# Nanobody design against a C-deglycosylation enzyme beta subunit

The target was the C-deglycosylation enzyme beta subunit from Spirosomataceae.

Target sequence: MYEKYMIVPERAKKTEKGFEIGARLPYYRGVSLSMVEEIEVSLDGETLPQSDVAITVHGNTYNLEQRENETDDRWEMGEVATLSVAKAGDLSAGEHTIGLKINLRIGYMPFPSIRVFEKKVNF

Starting nanobody, numbered sequentially rather than by an antibody scheme: QVQLVESGGGSVQAGGSLRLSCAASGNTSSIYRVGWFRQAPGKEREGVAALEIRGGKTYYADSVKGRFTVSLDNAKNTVYLQMNSLKPEDTALYYCAAVVIGGPVYSGPDGNFDYWGQGTQVTVSA

Folding the sequences together gives this model.
């Protein structure tokens, strides 16, 4: 079975406001952005505010409030979105550990679909 | 590298109780979430209950709320499903399953559960 993982380290980079990482949809079929209940990012063990995380799909960037209300645009199966994280202070060059939790609300199931992953990335 | 073994199944009359156990072994520290599923003959497998290991958050299918309770014994690496007020409709093969930290994006359609037990039969007679 071909395996793919949620964090795509090759897309990790510093930005003026923090950093970006690549995230592959952790589900076997596409979801609307409003179905994404949580995007939780941690950096070197510190969990960052979810309101500081934006997702970009198809060239469109959505902050937390925009994502929660977006029923039309989708994160598709196998698609790598960009997660843009705002973080004050200097981000040192080199290796960091990124934690990512994606919680998806799946209407026909009694509980959400959740994937948690950690990966070392370089900035 | 996680193994799950269910036990506690059996036959009971309607209104009775059973407690299922899901004993985990192997890399149990990687387990983030344990779920209980069931499958009756001729039906699709359905989620019954789930527990997040950290924080103790629980979830239940509407059909079992108020009757079933999921709980954890960390010292024994065992998750329980207490089933009260059992009905004939609860007759099924019951499976436990685990989500691990670091699993692939696509482990299967049932919410990305990575490891599954063999199942334990519950039969509820009228």
């Amino acid at each position: 079975m071909y395996e793919k993982y949620m964090i795509v380290p090759e897309r990790a980079k510093k930005t003026e406001k923090g950093f970006e990482i690549g995230a592959r949809l952790p589900y076997y079929r596409g979801v609307s952005l409003s179905m994404v209940e949580e995007i939780e990012v941690s950096l070197d063990g510190e969990t960052l505010p979810q309101s500081d995380v934006a997702i970009t799909v198809h060239g469109n960037t959505y902050n937390l409030e925009q994502r929660e209300n977006e029923t039309d645009d989708r994160w598709e199966m196998g698609e790598v979105a960009t997660l843009s994280v705002a973080k004050a202070g200097d981000l040192s060059a080199g290796e960091h550990t990124i934690g990512l939790k994606i919680n998806l609300r799946i209407g026909y199931m009694p509980f959400p679909s959740i994937r948690v992953f950690e990966k070392k990335v370089n900035f | 590298q996680v193994q799950l073994v269910e036990s506690g199944g059996g036959s009971v009359q309607a209104g009775g109780s059973l407690r299922l156990s899901c004993a985990a072994s192997g890399n149990t520290s990687s387990i983030y979430r344990v779920g209980w599923f069931r499958q009756a003959p001729g039906k699709e497998r359905e989620g019954v209950a789930a527990l997040e290991i950290r924080g103790g958050k629980t979830y239940y299918a509407d059909s079992v709320k108020g009757r079933f309770t999921v709980s954890l014994d960390n010292a024994k690496n065992t998750v329980y499903l207490q089933m009260n007020s059992l009905k004939p409709e609860d007759t099924a093969l019951y499976y436990c399953a685990a989500v691990v930290i670091g699993g692939p994006v696509y482990s299967g359609p049932d919410g990305n559960f990575d490891y599954w037990g063999q199942g334990t039969q519950v039969t509820v007679s009228a």

All structures and binding effects described here were inferred by computation, not observed in experiments.

## Trial 1: Glu52 to Tyr and Gly103 to Ala

The binder's Glu52, in CDR2, grazed target Lys101 and Ile114, while Gly103, in CDR3, lay lightly against target Tyr5, Arg115, Val116 and Phe117. Replacing them with tyrosine and alanine was strongly disfavored by the calculation, so the starting design remained the baseline. No reliable complex was predicted. Either larger side chain may have crowded the interface, but their effects could not be separated.

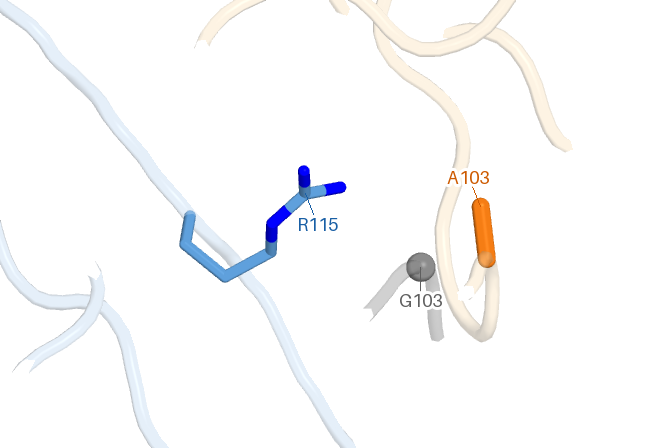
Gly103 to Ala, laid onto the baseline pose near target Arg115, with the old residue in gray, the new one in orange and the target in blue. These views use one predicted model apiece and draw its polar contacts as dashes; the text follows the consensus of the predictions, so the two can differ.

## Trial 2: Ile101 to Glu

Ile101, in the binder's CDR3, rested against Val116 on a target strand. The calculation strongly disfavored glutamate here. The new residue hardly reached Val116, and hydrogen bonds disappeared between binder Tyr32 and target Lys101, between the backbones of binder Gly102 and target Val116, and between those of binder Val105 and target Lys4. A carboxylate is a poor partner for valine, and losing this nonpolar contact probably loosened the surrounding loop.

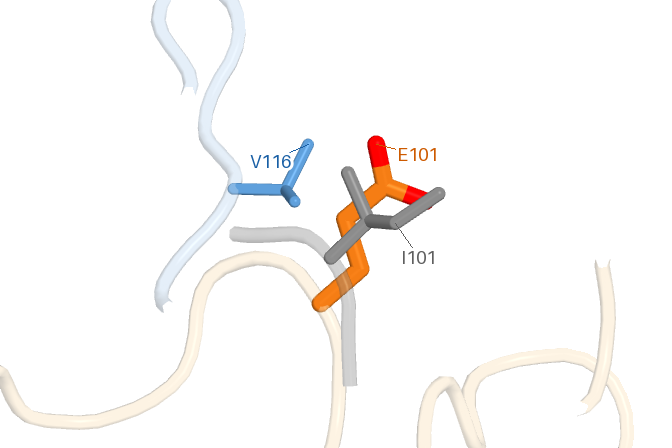
Ile101 to Glu, beside target Val116.

## Trial 3: Gly103 to Pro and Pro109 to Gly

Within CDR3, Gly103 skimmed target Tyr5 and the strand around Arg115, and Pro109 leaned on target Tyr28. Exchanging the two residue types was heavily disfavored relative to the baseline, and left the binder's placement uncertain. Proline restricts the backbone and glycine frees it, so either replacement could have upset the shape of the loop.

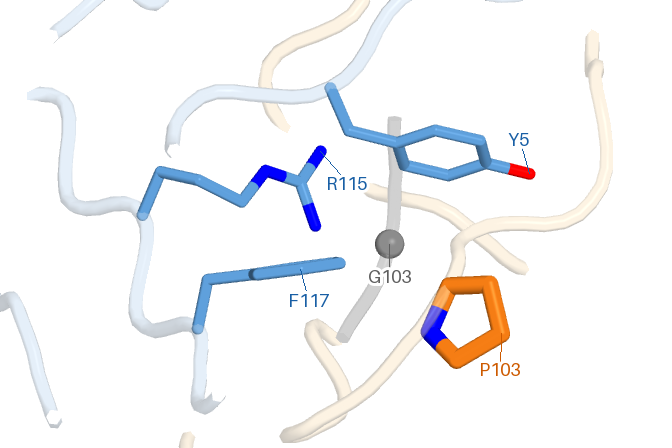
Gly103 to Pro, laid onto the baseline pose with target Tyr5, Arg115 and Phe117.

## Trial 4: Tyr106 to Ala and Pro109 to Trp

The binder's Tyr106 and Pro109 both contacted Tyr28, in a target loop. With alanine and tryptophan in their places, the design was disfavored by a wide margin. No dependable binding mode emerged. Removing one aromatic ring and adding a larger one nearby may have spoiled the fit around target Tyr28, although neither replacement was tested alone.

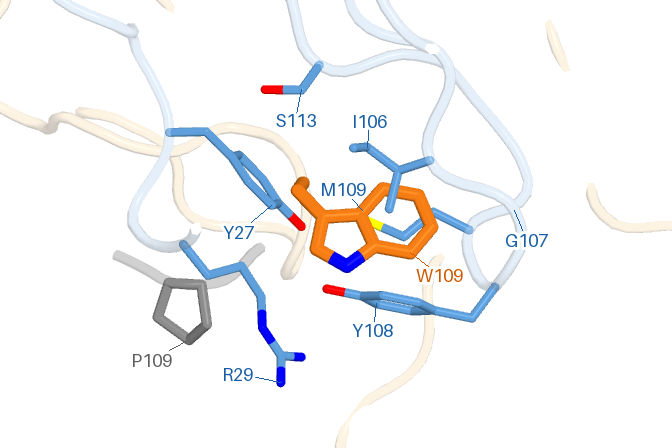
Pro109 to Trp, laid onto the baseline pose among target residues including Tyr27, Arg29, Tyr108 and Met109.

## Trial 5: Gly103 to Trp and Gly111 to Met

Both of these CDR3 glycines made only glancing contact, Gly103 around target Tyr5 and Arg115, and Gly111 with target Met109, Ser113 and Ile114. The calculation strongly disfavored giving them tryptophan and methionine side chains, and it could not settle on a complex. Every variant that replaced Gly103 fared badly, which suggested a need for glycine's small size or flexibility, but each also carried a second replacement.

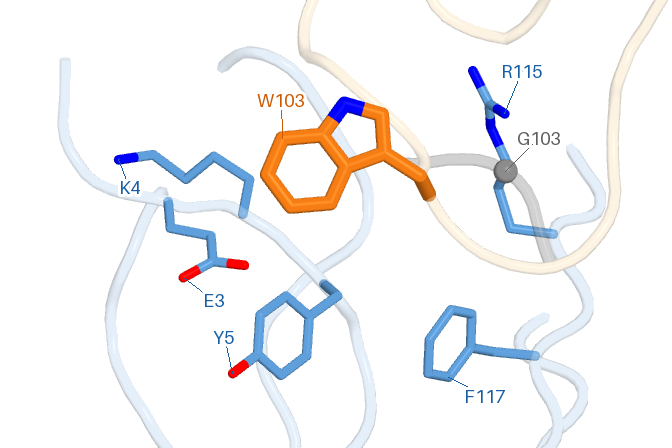
Gly103 to Trp, with target Glu3, Lys4, Tyr5, Arg115 and Phe117.

## Trial 6: Pro109 to Phe

Binder Pro109, whose ring lay against target Tyr28, was replaced on its own. Phenylalanine was sharply disfavored, and the model was too uncertain to show new contacts. An aromatic ring can in principle stack on tyrosine, so proline's compact shape or its hold on the backbone probably mattered more than added nonpolar surface.

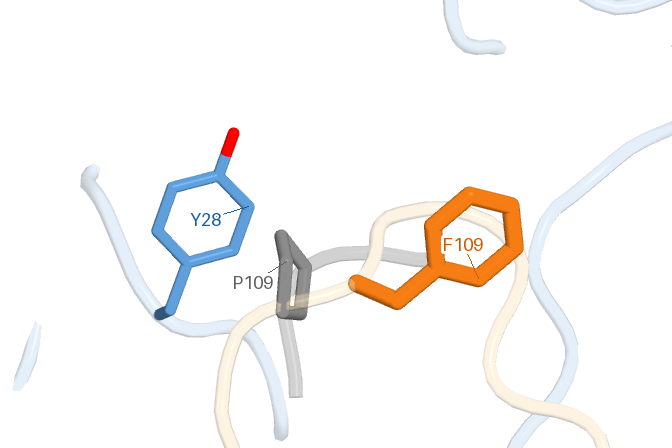
Pro109 to Phe, next to target Tyr28.

## Trial 7: Gly102 to Leu

Gly102, in CDR3, formed a backbone hydrogen bond with the backbone of target Val116. The calculation disfavored leucine by a large margin and gave no trustworthy arrangement of the two proteins. Such a bond draws the main chains close together, and a bulky side chain may have prevented that approach.

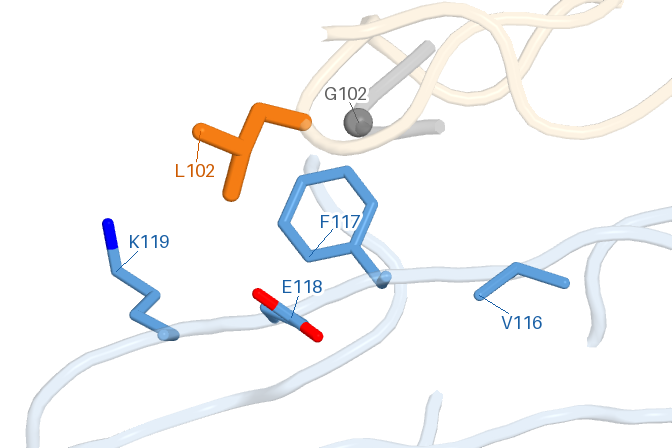
Gly102 to Leu, alongside target Val116, Phe117, Glu118 and Lys119.

## Trial 8: Tyr32 to Pro and Pro104 to Glu

Tyr32, in CDR1, hydrogen-bonded to target Lys101 and lay across that residue, Ile114 and Val116. Pro104, in CDR3, sat against target Tyr5, and its backbone hydrogen-bonded to target Arg115. Together, the replacements were strongly disfavored, with no well-defined complex predicted. Proline could have distorted CDR1, or glutamate could have cost CDR3 both rigidity and a nonpolar contact.

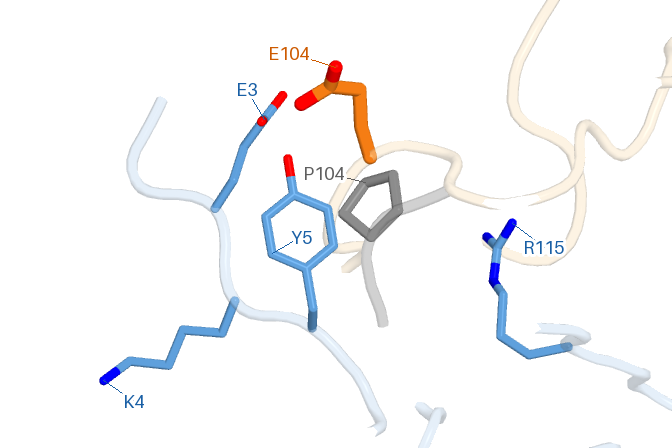
Pro104 to Glu, laid onto the baseline pose with target Glu3, Lys4, Tyr5 and Arg115.

## Trial 9: Tyr106 to Ile and Gly111 to Ser

In the baseline's CDR3, Tyr106 touched target Tyr28, and Gly111 brushed target Met109, Ser113 and Ile114. The calculation neither favored nor disfavored this pair, and it was not carried forward.

Ile106 made main-chain hydrogen bonds with target Pro26 and Tyr28 and nestled against target Tyr27, Ser113 and Arg115. Ser111 found no lasting partner. Elsewhere, binder Phe37 reached target Met109, and binder Arg54 formed a salt bridge with target Glu118. Binder Val105 gained contact with target Tyr27 but let go of Lys4 and Tyr5. The gains and losses appeared to cancel.

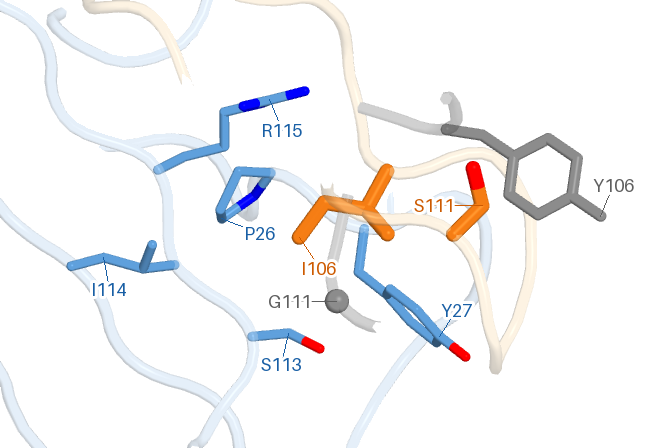
Tyr106 to Ile and Gly111 to Ser, with the baseline laid onto the new pose near target Pro26, Tyr27, Ser113, Ile114 and Arg115.

## Trial 10: Ile101 to Leu and Tyr106 to Asp

Binder Ile101 and Tyr106 supplied contacts to target Val116 and Tyr28, respectively. The combination of leucine and aspartate was heavily disfavored, and the binder could not be placed with confidence. Putting a charge beside the target's aromatic ring was the more drastic change, but leucine's different branching might also have contributed.

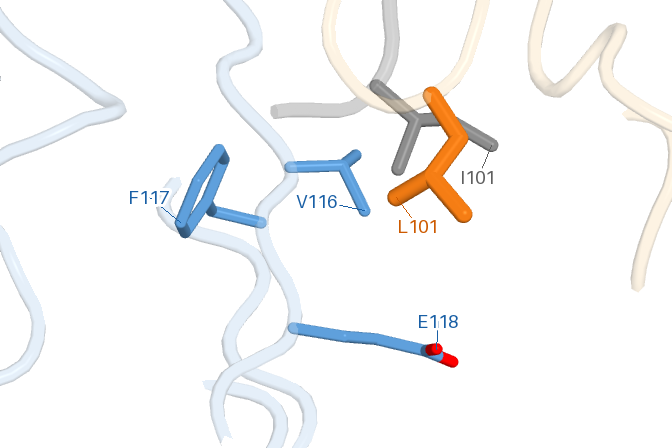
Ile101 to Leu, with target Val116, Phe117 and Glu118.

## Trial 11: Tyr32 to Glu

The binder's Tyr32 covered target Ile114 and Val116 while hydrogen-bonding to target Lys101. Glutamate was strongly disfavored by the calculation. Although it might have paired with the lysine, no credible complex resulted. The position probably depended more on covering the nonpolar strand surface than on matching a nearby charge.

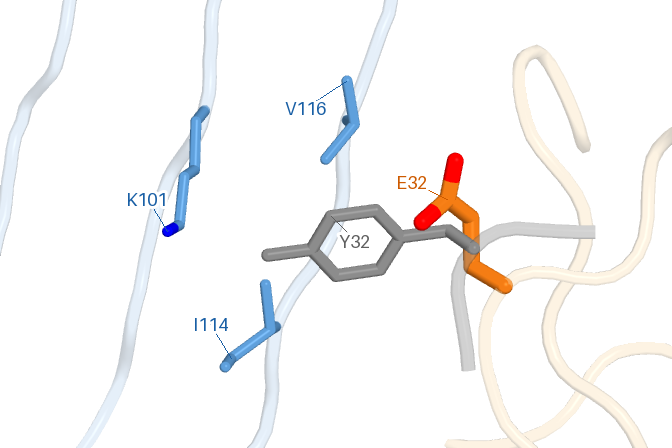
Tyr32 to Glu, near target Lys101, Ile114 and Val116.

## Trial 12: Arg33 to Tyr and Ser107 to Gly

Arg33, in CDR1, lay along target Phe111 and Ile114 and hydrogen-bonded to the backbone of target Pro112. Ser107, in CDR3, hydrogen-bonded to target Arg115. The calculation favored this pair, and both replacements entered the baseline.

Tyr33 kept the bond to Pro112 and the contact with Ile114, whereas Gly107 made no persistent contact. Binder Tyr32 traded its bond to target Lys101 for bonds to the backbone of target Ile114 and Val116, and also met Arg115. Binder Val105 lost touch with target Arg24. An uncharged ring may have suited this largely nonpolar patch better than arginine, or glycine may have let CDR3 relax. The trial did not distinguish these explanations.

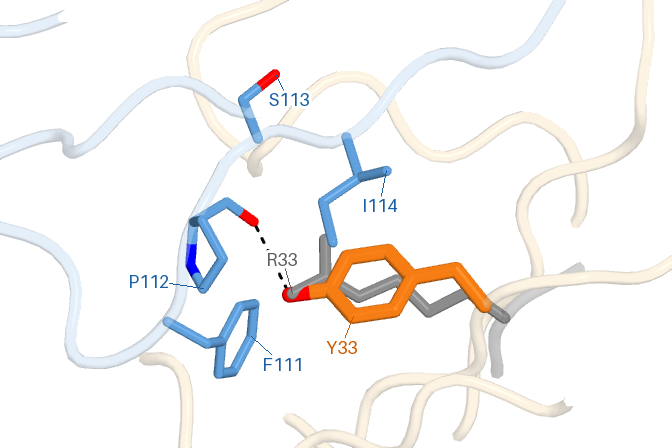
Arg33 to Tyr, with target Phe111, Pro112, Ser113 and Ile114.

## Trial 13: Tyr32 to Ile

In the new baseline, binder Tyr32 spanned target Ile114, Arg115 and Val116 and hydrogen-bonded to that strand's backbone. Isoleucine was favored by the calculation and was carried forward with Tyr33 and Gly107.

Ile32 touched only target Val116 and gave up the tyrosine's hydrogen bonds. However, binder Ile101 now reached target Glu118, and binder Val105 gained a main-chain hydrogen bond with target Tyr27. A smaller nonpolar side chain plausibly kept Val116 covered while allowing CDR3 to seat better.

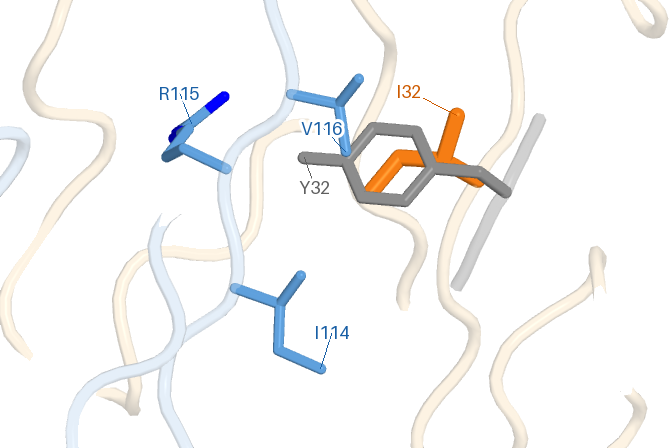
Tyr32 to Ile, beside target Ile114, Arg115 and Val116.

## Trial 14: Ala50 to Leu

Ala50, in CDR2, presented its methyl group to target Phe111. Enlarging it to leucine was strongly disfavored. Leu50 still met Phe111, but binder Tyr33 lost both its hydrogen bond and its packing with target Pro112, and binder Phe37 parted from target Met109. A new contact between binder Pro104 and target Glu3 did not compensate. The extra bulk probably held this target loop away from the neighboring binder residues.

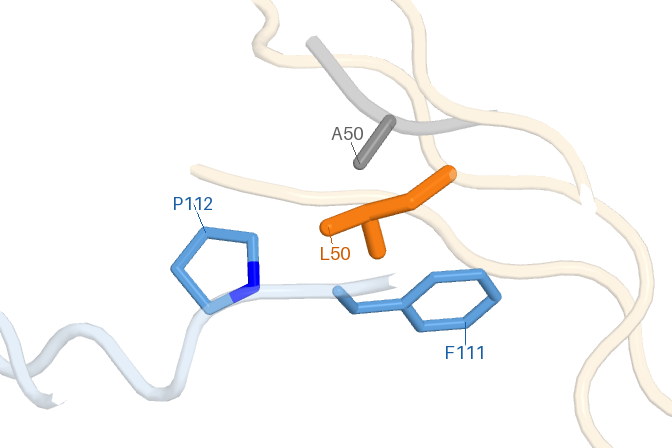
Ala50 to Leu, with target Phe111 and Pro112.

## Trial 15: Gly111 to Arg

Binder Gly111 had only marginal contact with target Met109 and Ser113. The calculation showed no clear preference between it and arginine, so the baseline kept glycine. The backbone of Arg111 hydrogen-bonded to target Arg115, while neighboring Asn112 lost its bond to the backbone of target Pro26 and its contact with target Tyr27. The position seemed to tolerate a long side chain without any net gain.

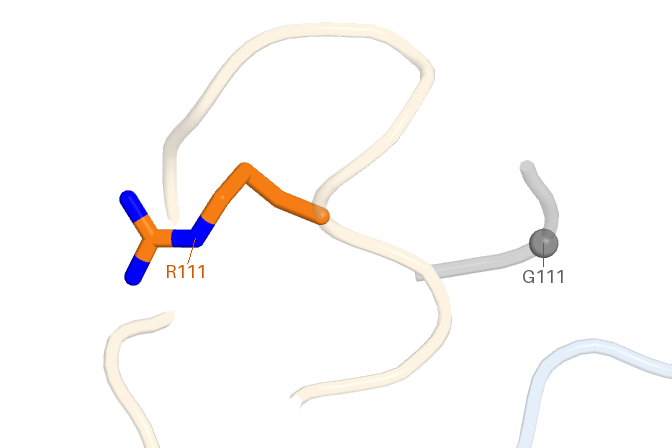
Gly111 to Arg, with the baseline laid onto the new pose and no target residue close enough to be drawn.

## Trial 16: Ile32 to Leu

Binder Ile32 sat against target Val116. Its isomer leucine was disfavored by the calculation, and isoleucine stayed. Leu32 preserved the Val116 contact, but target Tyr27 lost its main-chain bond with binder Val105 and its contact with binder Asn112. Side-chain shape in CDR1 apparently influenced the seating of CDR3, though the contacts did not reveal how.

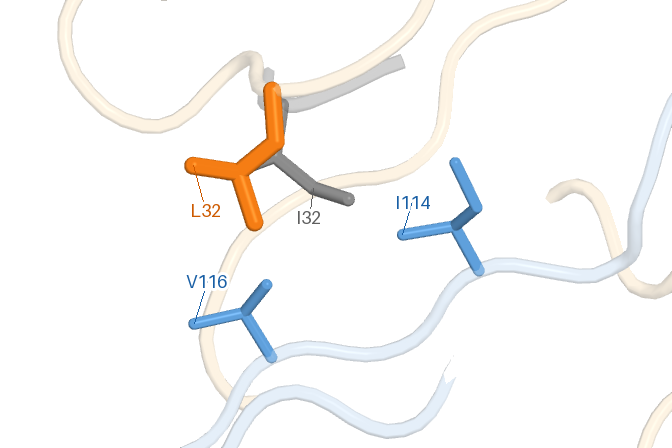
Ile32 to Leu, near target Ile114 and Val116.

## The final design

The best design came from trial 13 and carried Tyr32 to Ile, Arg33 to Tyr and Ser107 to Gly. The calculation strongly favored it over the starting nanobody and predicted its interface with confidence.

Final sequence: QVQLVESGGGSVQAGGSLRLSCAASGNTSSIIYVGWFRQAPGKEREGVAALEIRGGKTYYADSVKGRFTVSLDNAKNTVYLQMNSLKPEDTALYYCAAVVIGGPVYGGPDGNFDYWGQGTQVTVSA

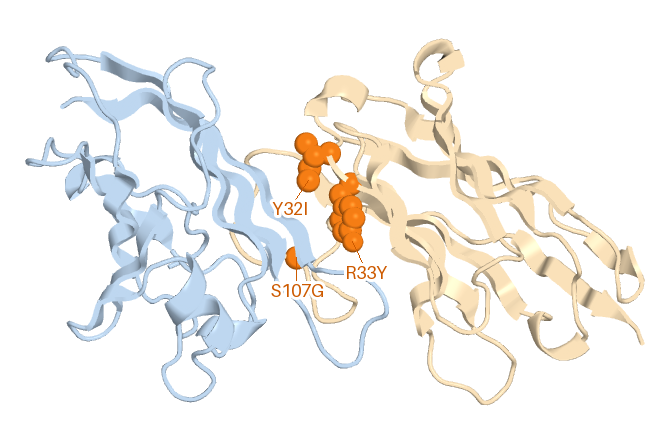
The whole final complex, with the target in pale blue, the binder in pale orange and the side chains that differ from the start as orange spheres.

## What the predictions favored against this target

Along the target strand from Ile114 to Glu118, the predictions favored nonpolar cover and close backbone pairing. Isoleucine was the best residue tried at binder positions 32 and 101, both against target Val116, and Gly102 supplied the main-chain bond. Polar residues met the target's charges, with binder Asp114 and Asn112 engaging Arg115 and binder Glu52 pairing with Lys101, despite lying near target Glu38.

Around target Phe111 and Pro112, the favored binder surface combined a small Ala50 with aromatic Tyr33, Phe37, Tyr59 and Phe113. Tyr33 was tested only together with Gly107, and the other aromatics were never varied. In CDR3, Val105 lay against target Lys4 to Met6 and Pro26 and bonded to the backbone of Tyr27, while Tyr106 and Pro109 held target Tyr28.

The clearest things to avoid, according to the predictions, were glutamate at binder position 32 or 101, leucine at 50 or 102, and phenylalanine at 109. Leucine at 32 carried a smaller penalty. Gly103 also looked worth keeping, though only on evidence from paired replacements, whereas position 111 accepted serine or arginine in designs with no predicted advantage.